The site on this acyl carrier protein from Kitasatospora posed a problem of mixed chemistry. Its largely helical surface set aromatic and aliphatic side chains among amides, acids and arginines, so a binder had to cover greasy patches without leaving the neighboring polar groups short of partners.

Target sequence: MSDRTAVATAPQTTEQIRGWLLDRVAHYLGRPSADLAGHLPLSGYGRESVYTFALCADIERVLRVPVHPTVIWNIDTVDGLAAYLGFRSARR

Starting 90-residue minibinder: SLLELLDDVEENIDDMSEKEVRKDKKKYLKAMIEYLEKLGDSEEVKRKLKHYKKALRFLKIFMKYGDIEDKKFVIKEAIKRMKKFVKKNQ

Predicted structure:
Amino acid sequence: MSDRTAVATAPQTTEQIRGWLLDRVAHYLGRPSADLAGHLPLSGYGRESVYTFALCADIERVLRVPVHPTVIWNIDTVDGLAAYLGFRSARR
Amino acid sequence: SLLELLDDVEENIDDMSEKEVRKDKKKYLKAMIEYLEKLGDSEEVKRKLKHYKKALRFLKIFMKYGDIEDKKFVIKEAIKRMKKFVKKNQ
């Protein structure tokens, strides 16, 4: 059961989710987040299969939204994924 | 045309059944692949061609997970980006 402190540190707005996602992808790639852009294809960075499952696990753990890898493959940008996660959060 | 197909899907998707969503998603993916195959050999085109072929390969898996509203949202986001690319290259 998350407490208020844990919820307060989890991203809530679409823009906060966007920044959190960039940080997560940068972490998996071993690159600074400044090297990434939210509008560029995730498939263009390479090693997509390596980090996609880890990203889905982090999203479910932190945002409490189950996400299948096919969603990431179809959206293919951080900006789009942030919009999707904002949509999912508003529906619940 | 491809833009007309994409516009038609975007306009009607909220009223589609899962069967219709799968059928139309297959249709626009095939059309986008054909468009890209004619567009040229730039690195950007090659990457997009690989990307959309993967999306077509995994179409059944995409349709199997999540609810219909999730699928519709994902498709609308993807269509927005597809339309931007096609318009830029007209």

The starting binder met the target mainly through helices 3 and 4 and the loop between them. All structures and changes in binding described here were computed, and none was measured at the bench. Every substitution was in the binder, and each variant was built on and compared with the running best, initially the starting design.

## Variant 1: F62Y and F73L

The predicted effect of F62Y with F73L on binding was strongly negative. Binder F62, in helix 3, had rested on target T70 and N74, while F73, in helix 4, had lain against target A83, Y84 and F87. The substitutions added a hydroxyl to one ring and removed the other ring. The complex could not be modelled reliably, leaving the cause open.

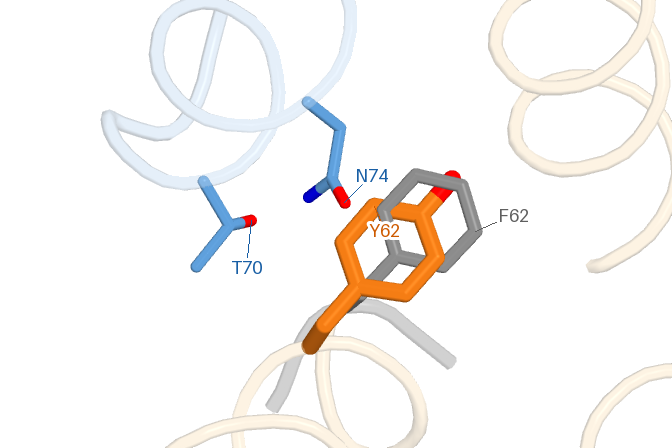
Binder F62Y beside target T70 and N74, with the old side chain in gray, the new one in orange and target residues in blue. In every panel, a dashed line is a polar contact in that particular model; the text goes by what most predictions agree on, which may be fewer bonds.

## Variant 2: D70Q and F73M

The modelled grip of the D70Q/F73M variant was much looser than before. Binder D70, in helix 4, had touched target Y84 and formed a salt bridge with R91. Glutamine lacked that charge, and methionine replaced the flat ring at 73 with a flexible chain. Either might have mattered, but no dependable pose emerged.

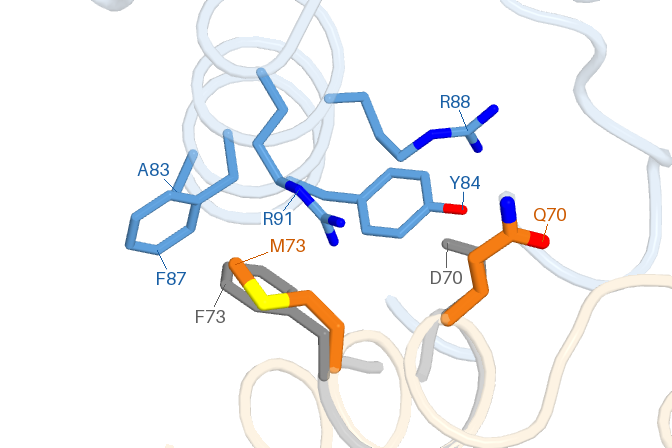
Binder F73M and D70Q with target A83, Y84, F87, R88 and R91.

## Variant 3: H51K and F73Y

Predicted affinity following H51K and F73Y turned out lower. Binder H51, in helix 3, had packed against and hydrogen-bonded to target D76. Lysine could in principle have paired with that acid, and tyrosine kept a ring at 73, but the placement of both was uncertain.

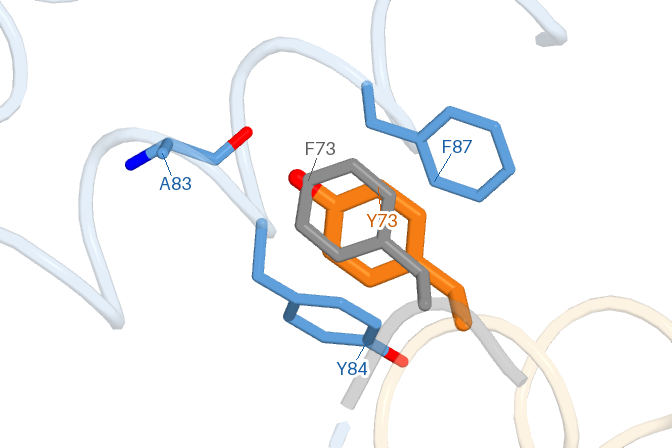
Binder F73Y with target A83, Y84 and F87.

## Variant 4: F58Y and F73W

Put simply, F58Y with F73W was predicted to make the binder stick less tightly. Binder F58, in helix 3, had leaned on target W73. Both replacements stayed aromatic while adding bulk and a polar group, which may have suited these nonpolar contacts poorly. No trustworthy structure was available to check this.

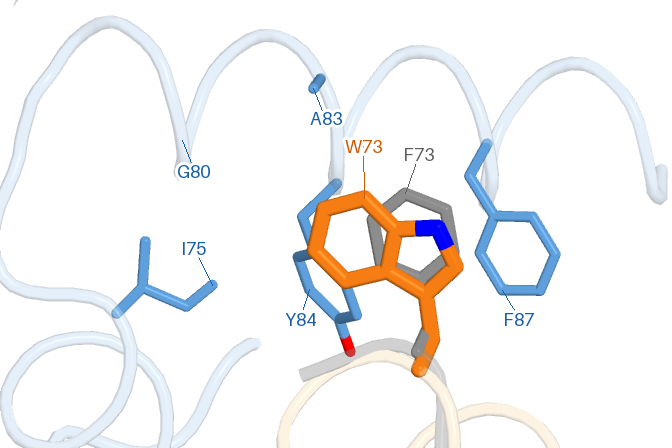
Binder F73W among target I75, G80, A83, Y84 and F87.

## Variant 5: F73Y

The computed effect of F73Y alone was negative, and the binder again lacked a well-defined pose. A hydroxyl was thus enough to produce a loss, so the result of variant 3 need not have involved H51K. The patch at target A83, Y84 and F87 seemed to prefer the shape and wholly nonpolar ring of phenylalanine.

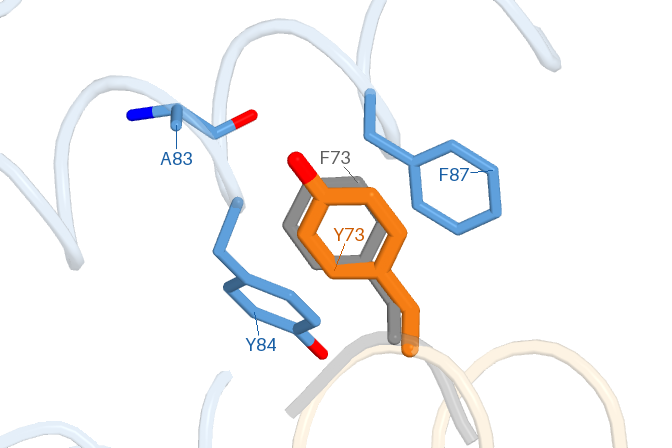
The single binder substitution F73Y beside target A83, Y84 and F87.

## Variant 6: K54L and F73Q

The K54L/F73Q variant was predicted to hold the target far more loosely. Leucine could not reproduce the salt bridge between binder K54, in helix 3, and target E48, and glutamine brought a polar amide to the position facing the hydrophobic patch. Both were plausible costs, though the new contacts could not be established.

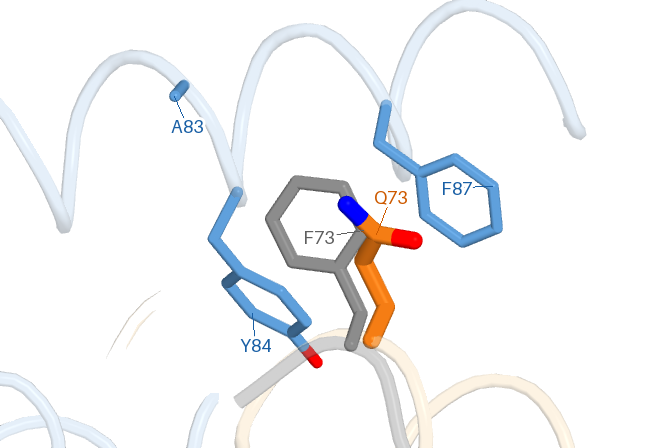
Binder F73Q with target A83, Y84 and F87.

## Variant 7: A78Q

Predicted affinity following A78Q turned out much higher. Binder A78, in helix 4, had only grazed target N74. The longer glutamine hydrogen-bonded to both its side chain and its backbone, and binder H51 also came to rest against it. An amide, able to donate and accept hydrogen bonds, apparently suited this asparagine well. This variant became the running best.

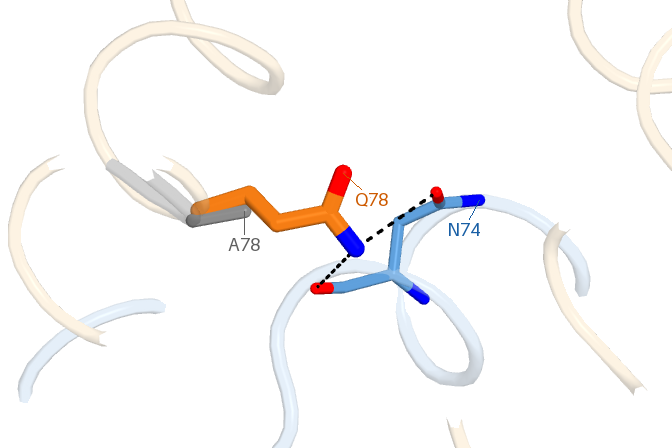
Binder A78Q beside target N74.

## Variant 8: K25N and Y65S

In short, K25N with Y65S made the modelled binder stick far less tightly. Binder K25, in helix 2, had hydrogen-bonded to target N74, whereas the shorter asparagine made no lasting contact. In the binder's loop, S65 still touched target H68, as Y65 had, but offered much less surface. Binder H51 also left N74. Lost reach and lost bulk could both have contributed.

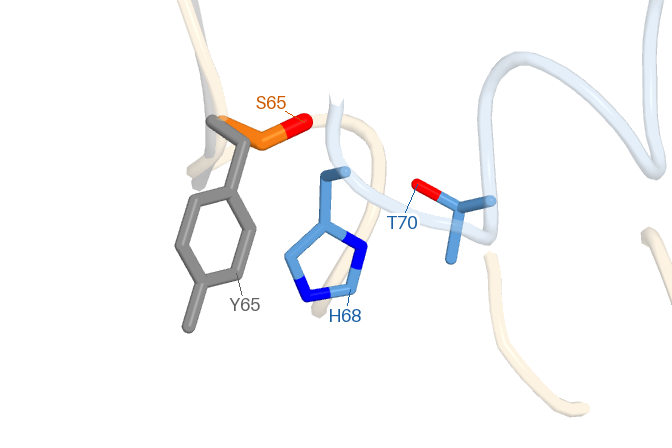
Binder Y65S near target H68 and T70.

## Variant 9: F62Y and D70P

The effect of F62Y and D70P on predicted binding was sharply negative. Binder Y62 kept its contacts with target T70 and N74 and added V71. P70 lay against target Y84, F87 and R88, but lost the salt bridges that D70 made to R88 and R91 in the running best. Binder Q78 gained a hydrogen bond to target D76 while losing the one to the N74 backbone, and binder H51 and V74 slipped off N74. The added packing presumably could not offset the lost polar contacts, and proline may have strained helix 4.

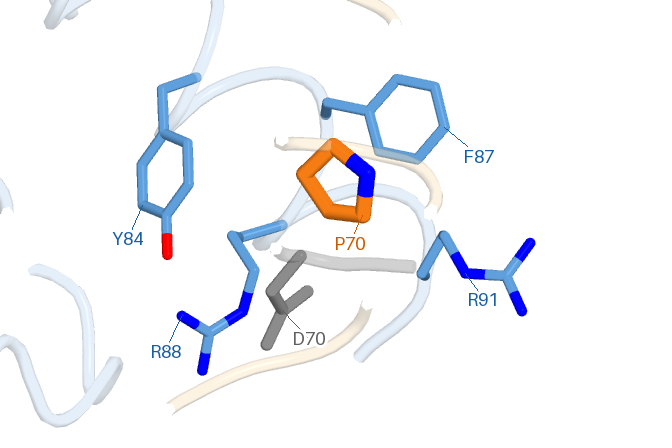
Binder D70P with target Y84, F87, R88 and R91.

## Variant 10: F58H and V74W

The computed grip of the F58H/V74W variant was much looser. Binder V74, in helix 4, had nestled against target N74, I75 and Y84, where tryptophan may have been too large. Histidine made the partner of target W73 more polar. The prediction was too uncertain to locate either side chain.

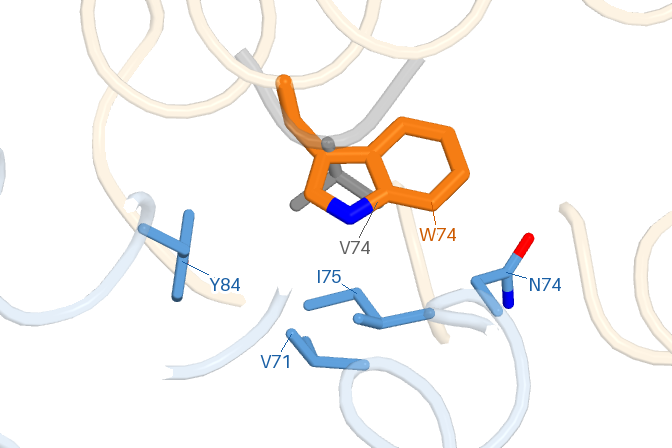
Binder V74W among target V71, N74, I75 and Y84.

## Variant 11: H51L and V74I

Modelled affinity following H51L and V74I turned out higher. Binder L51 stayed against target W73 and D76, giving up the histidine's contact with N74 and its hydrogen bond to the W73 backbone. I74 kept the valine's contacts and also reached target V71. Binder I61 shifted from target T70 to H68, while Y65 moved from H68 to V67 and hydrogen-bonded to the P66 backbone. Better nonpolar fit was a reasonable explanation, though neither substitution was tested alone. Both entered the running best.

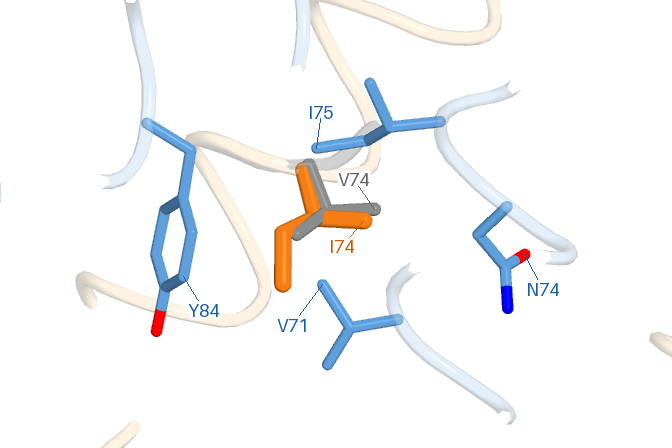
Binder V74I among target V71, N74, I75 and Y84.

## Variant 12: D67N

Simply put, D67N was expected to make the binder stick less tightly. Binder D67, in the loop, had formed a salt bridge with target R91, which the neutral asparagine scarcely touched. Binder Y65 regained target H68 but left Y84, and binder D70 lost a hydrogen bond to Y84. Since the side chain's size hardly changed, the charge probably mattered, perhaps by holding the loop in place.

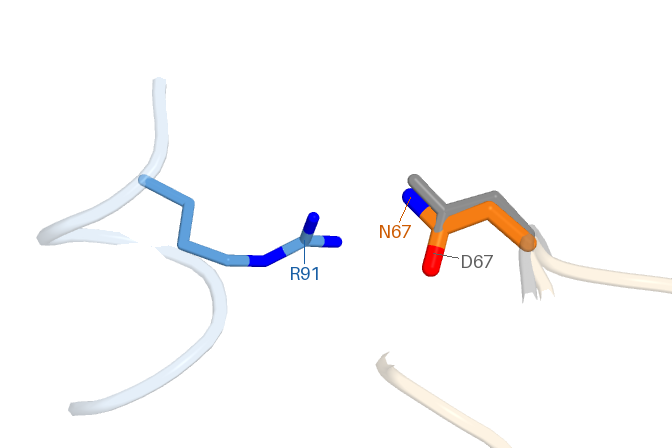
Binder D67N beside target R91.

## Variant 13: K54R and A55V

The predicted effect of K54R with A55V was positive. In the running best, binder K54 lay on target W73 without its original salt bridge. Arginine, with its longer reach and flat charged end, kept that packing and paired with target E48. Next along helix 3, A55 had only brushed target N74, whereas valine packed against both W73 and N74. Either could have supplied the gain, and both were carried into the running best.

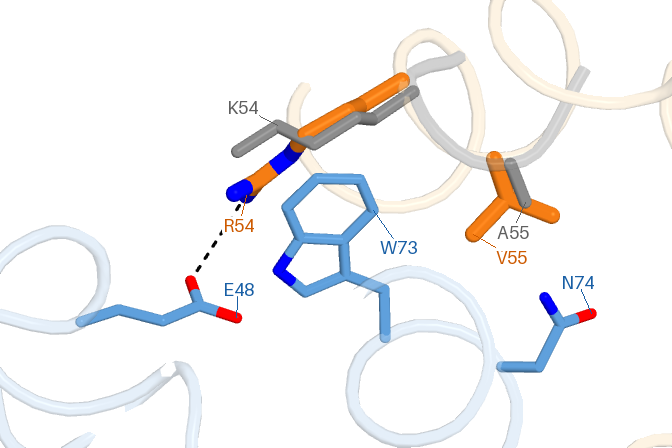
Binder K54R and A55V with target E48, W73 and N74.

## Variant 14: K25T and E77S

The K25T/E77S variant had a looser predicted grip. Binder T25 lost the hydrogen bond to target N74, and S77, in helix 4, lost the glutamate's faint contact with target G80 and A83. Binder Q78 also stopped packing on N74. New contacts, a salt bridge from binder R47 to target D76 and packing of binder F58 on target T70, apparently did not compensate.

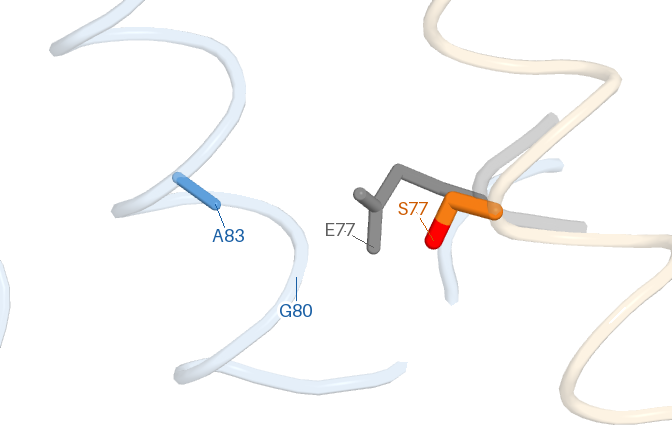
Binder E77S near target G80 and A83.

## Variant 15: K25M and R47K

Computed affinity following K25M and R47K turned out lower. Binder M25 was long but lacked a hydrogen-bond donor, and it only skimmed target N74. K47, in helix 3, kept the arginine's contact with target G44 and added a hydrogen bond to its backbone. Binder I61 lost target H68, and Y65 lost P66 and V67. Every replacement of K25 had removed its bond to N74 and fared worse, although always alongside another substitution.

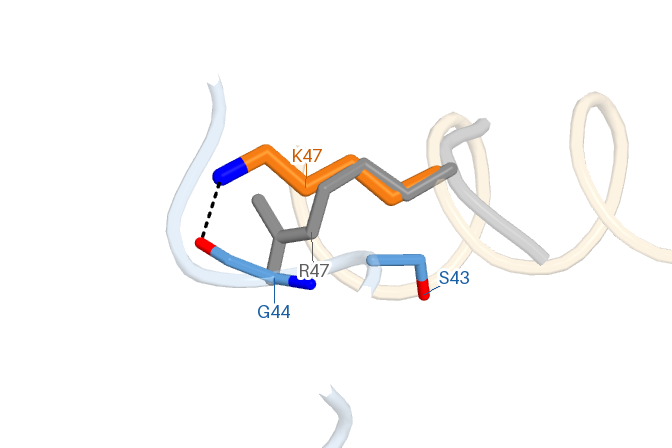
Binder R47K beside target S43 and G44.

## Variant 16: R54A and E77A

In plain terms, R54A with E77A made the binder stick less tightly in the prediction. Neither alanine kept a persistent contact. Binder R54 had engaged target E48 and W73, whereas E77 had been marginal, so losing the arginine was the likelier cause, though E77S had also accompanied a decline.

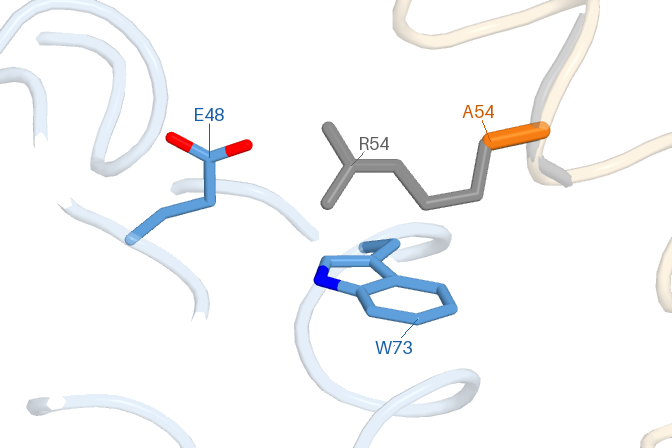
Binder R54A with target E48 and W73.

## The final design

The best design overall was variant 13, carrying H51L, K54R, A55V, V74I and A78Q. Its interface was modelled with confidence, and its predicted binding was far better than that of the start.

Final sequence: SLLELLDDVEENIDDMSEKEVRKDKKKYLKAMIEYLEKLGDSEEVKRKLKLYKRVLRFLKIFMKYGDIEDKKFIIKEQIKRMKKFVKKNQ

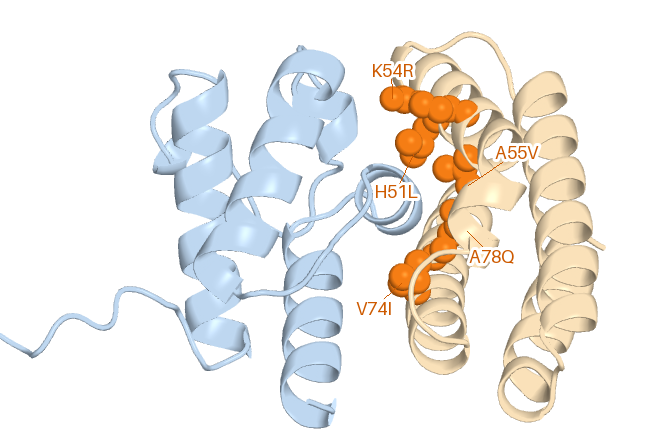
The final complex, with the target in pale blue, the binder in pale orange and side chains that differ from the start as orange spheres.

## What the target wanted

The predictions favored a close-fitting nonpolar core. Binder F73 covered target A83, Y84 and F87, and I74 met target V71, N74, I75 and Y84. Binder L51, V55 and F58 surrounded target W73, with F62 on target T70 and N74 and Y65 spanning target P66 to Y84.

Around this core, they favored polar side chains with suitable reach and charge. Binder Q78, the clearest single gain, joined K25 in hydrogen bonding to target N74. Binder R54 paired with target E48, and the acids D67 and D70 faced target R91, with D70 also reaching R88.

They disfavored a hydroxyl on binder F73 and a neutral amide in place of D67. Less certainly, because these substitutions came in pairs, they argued against other replacements at 73, tryptophan at 74, more polar rings at 58 or 62, serine at 65, and removing the charge at 25, 54 or 70.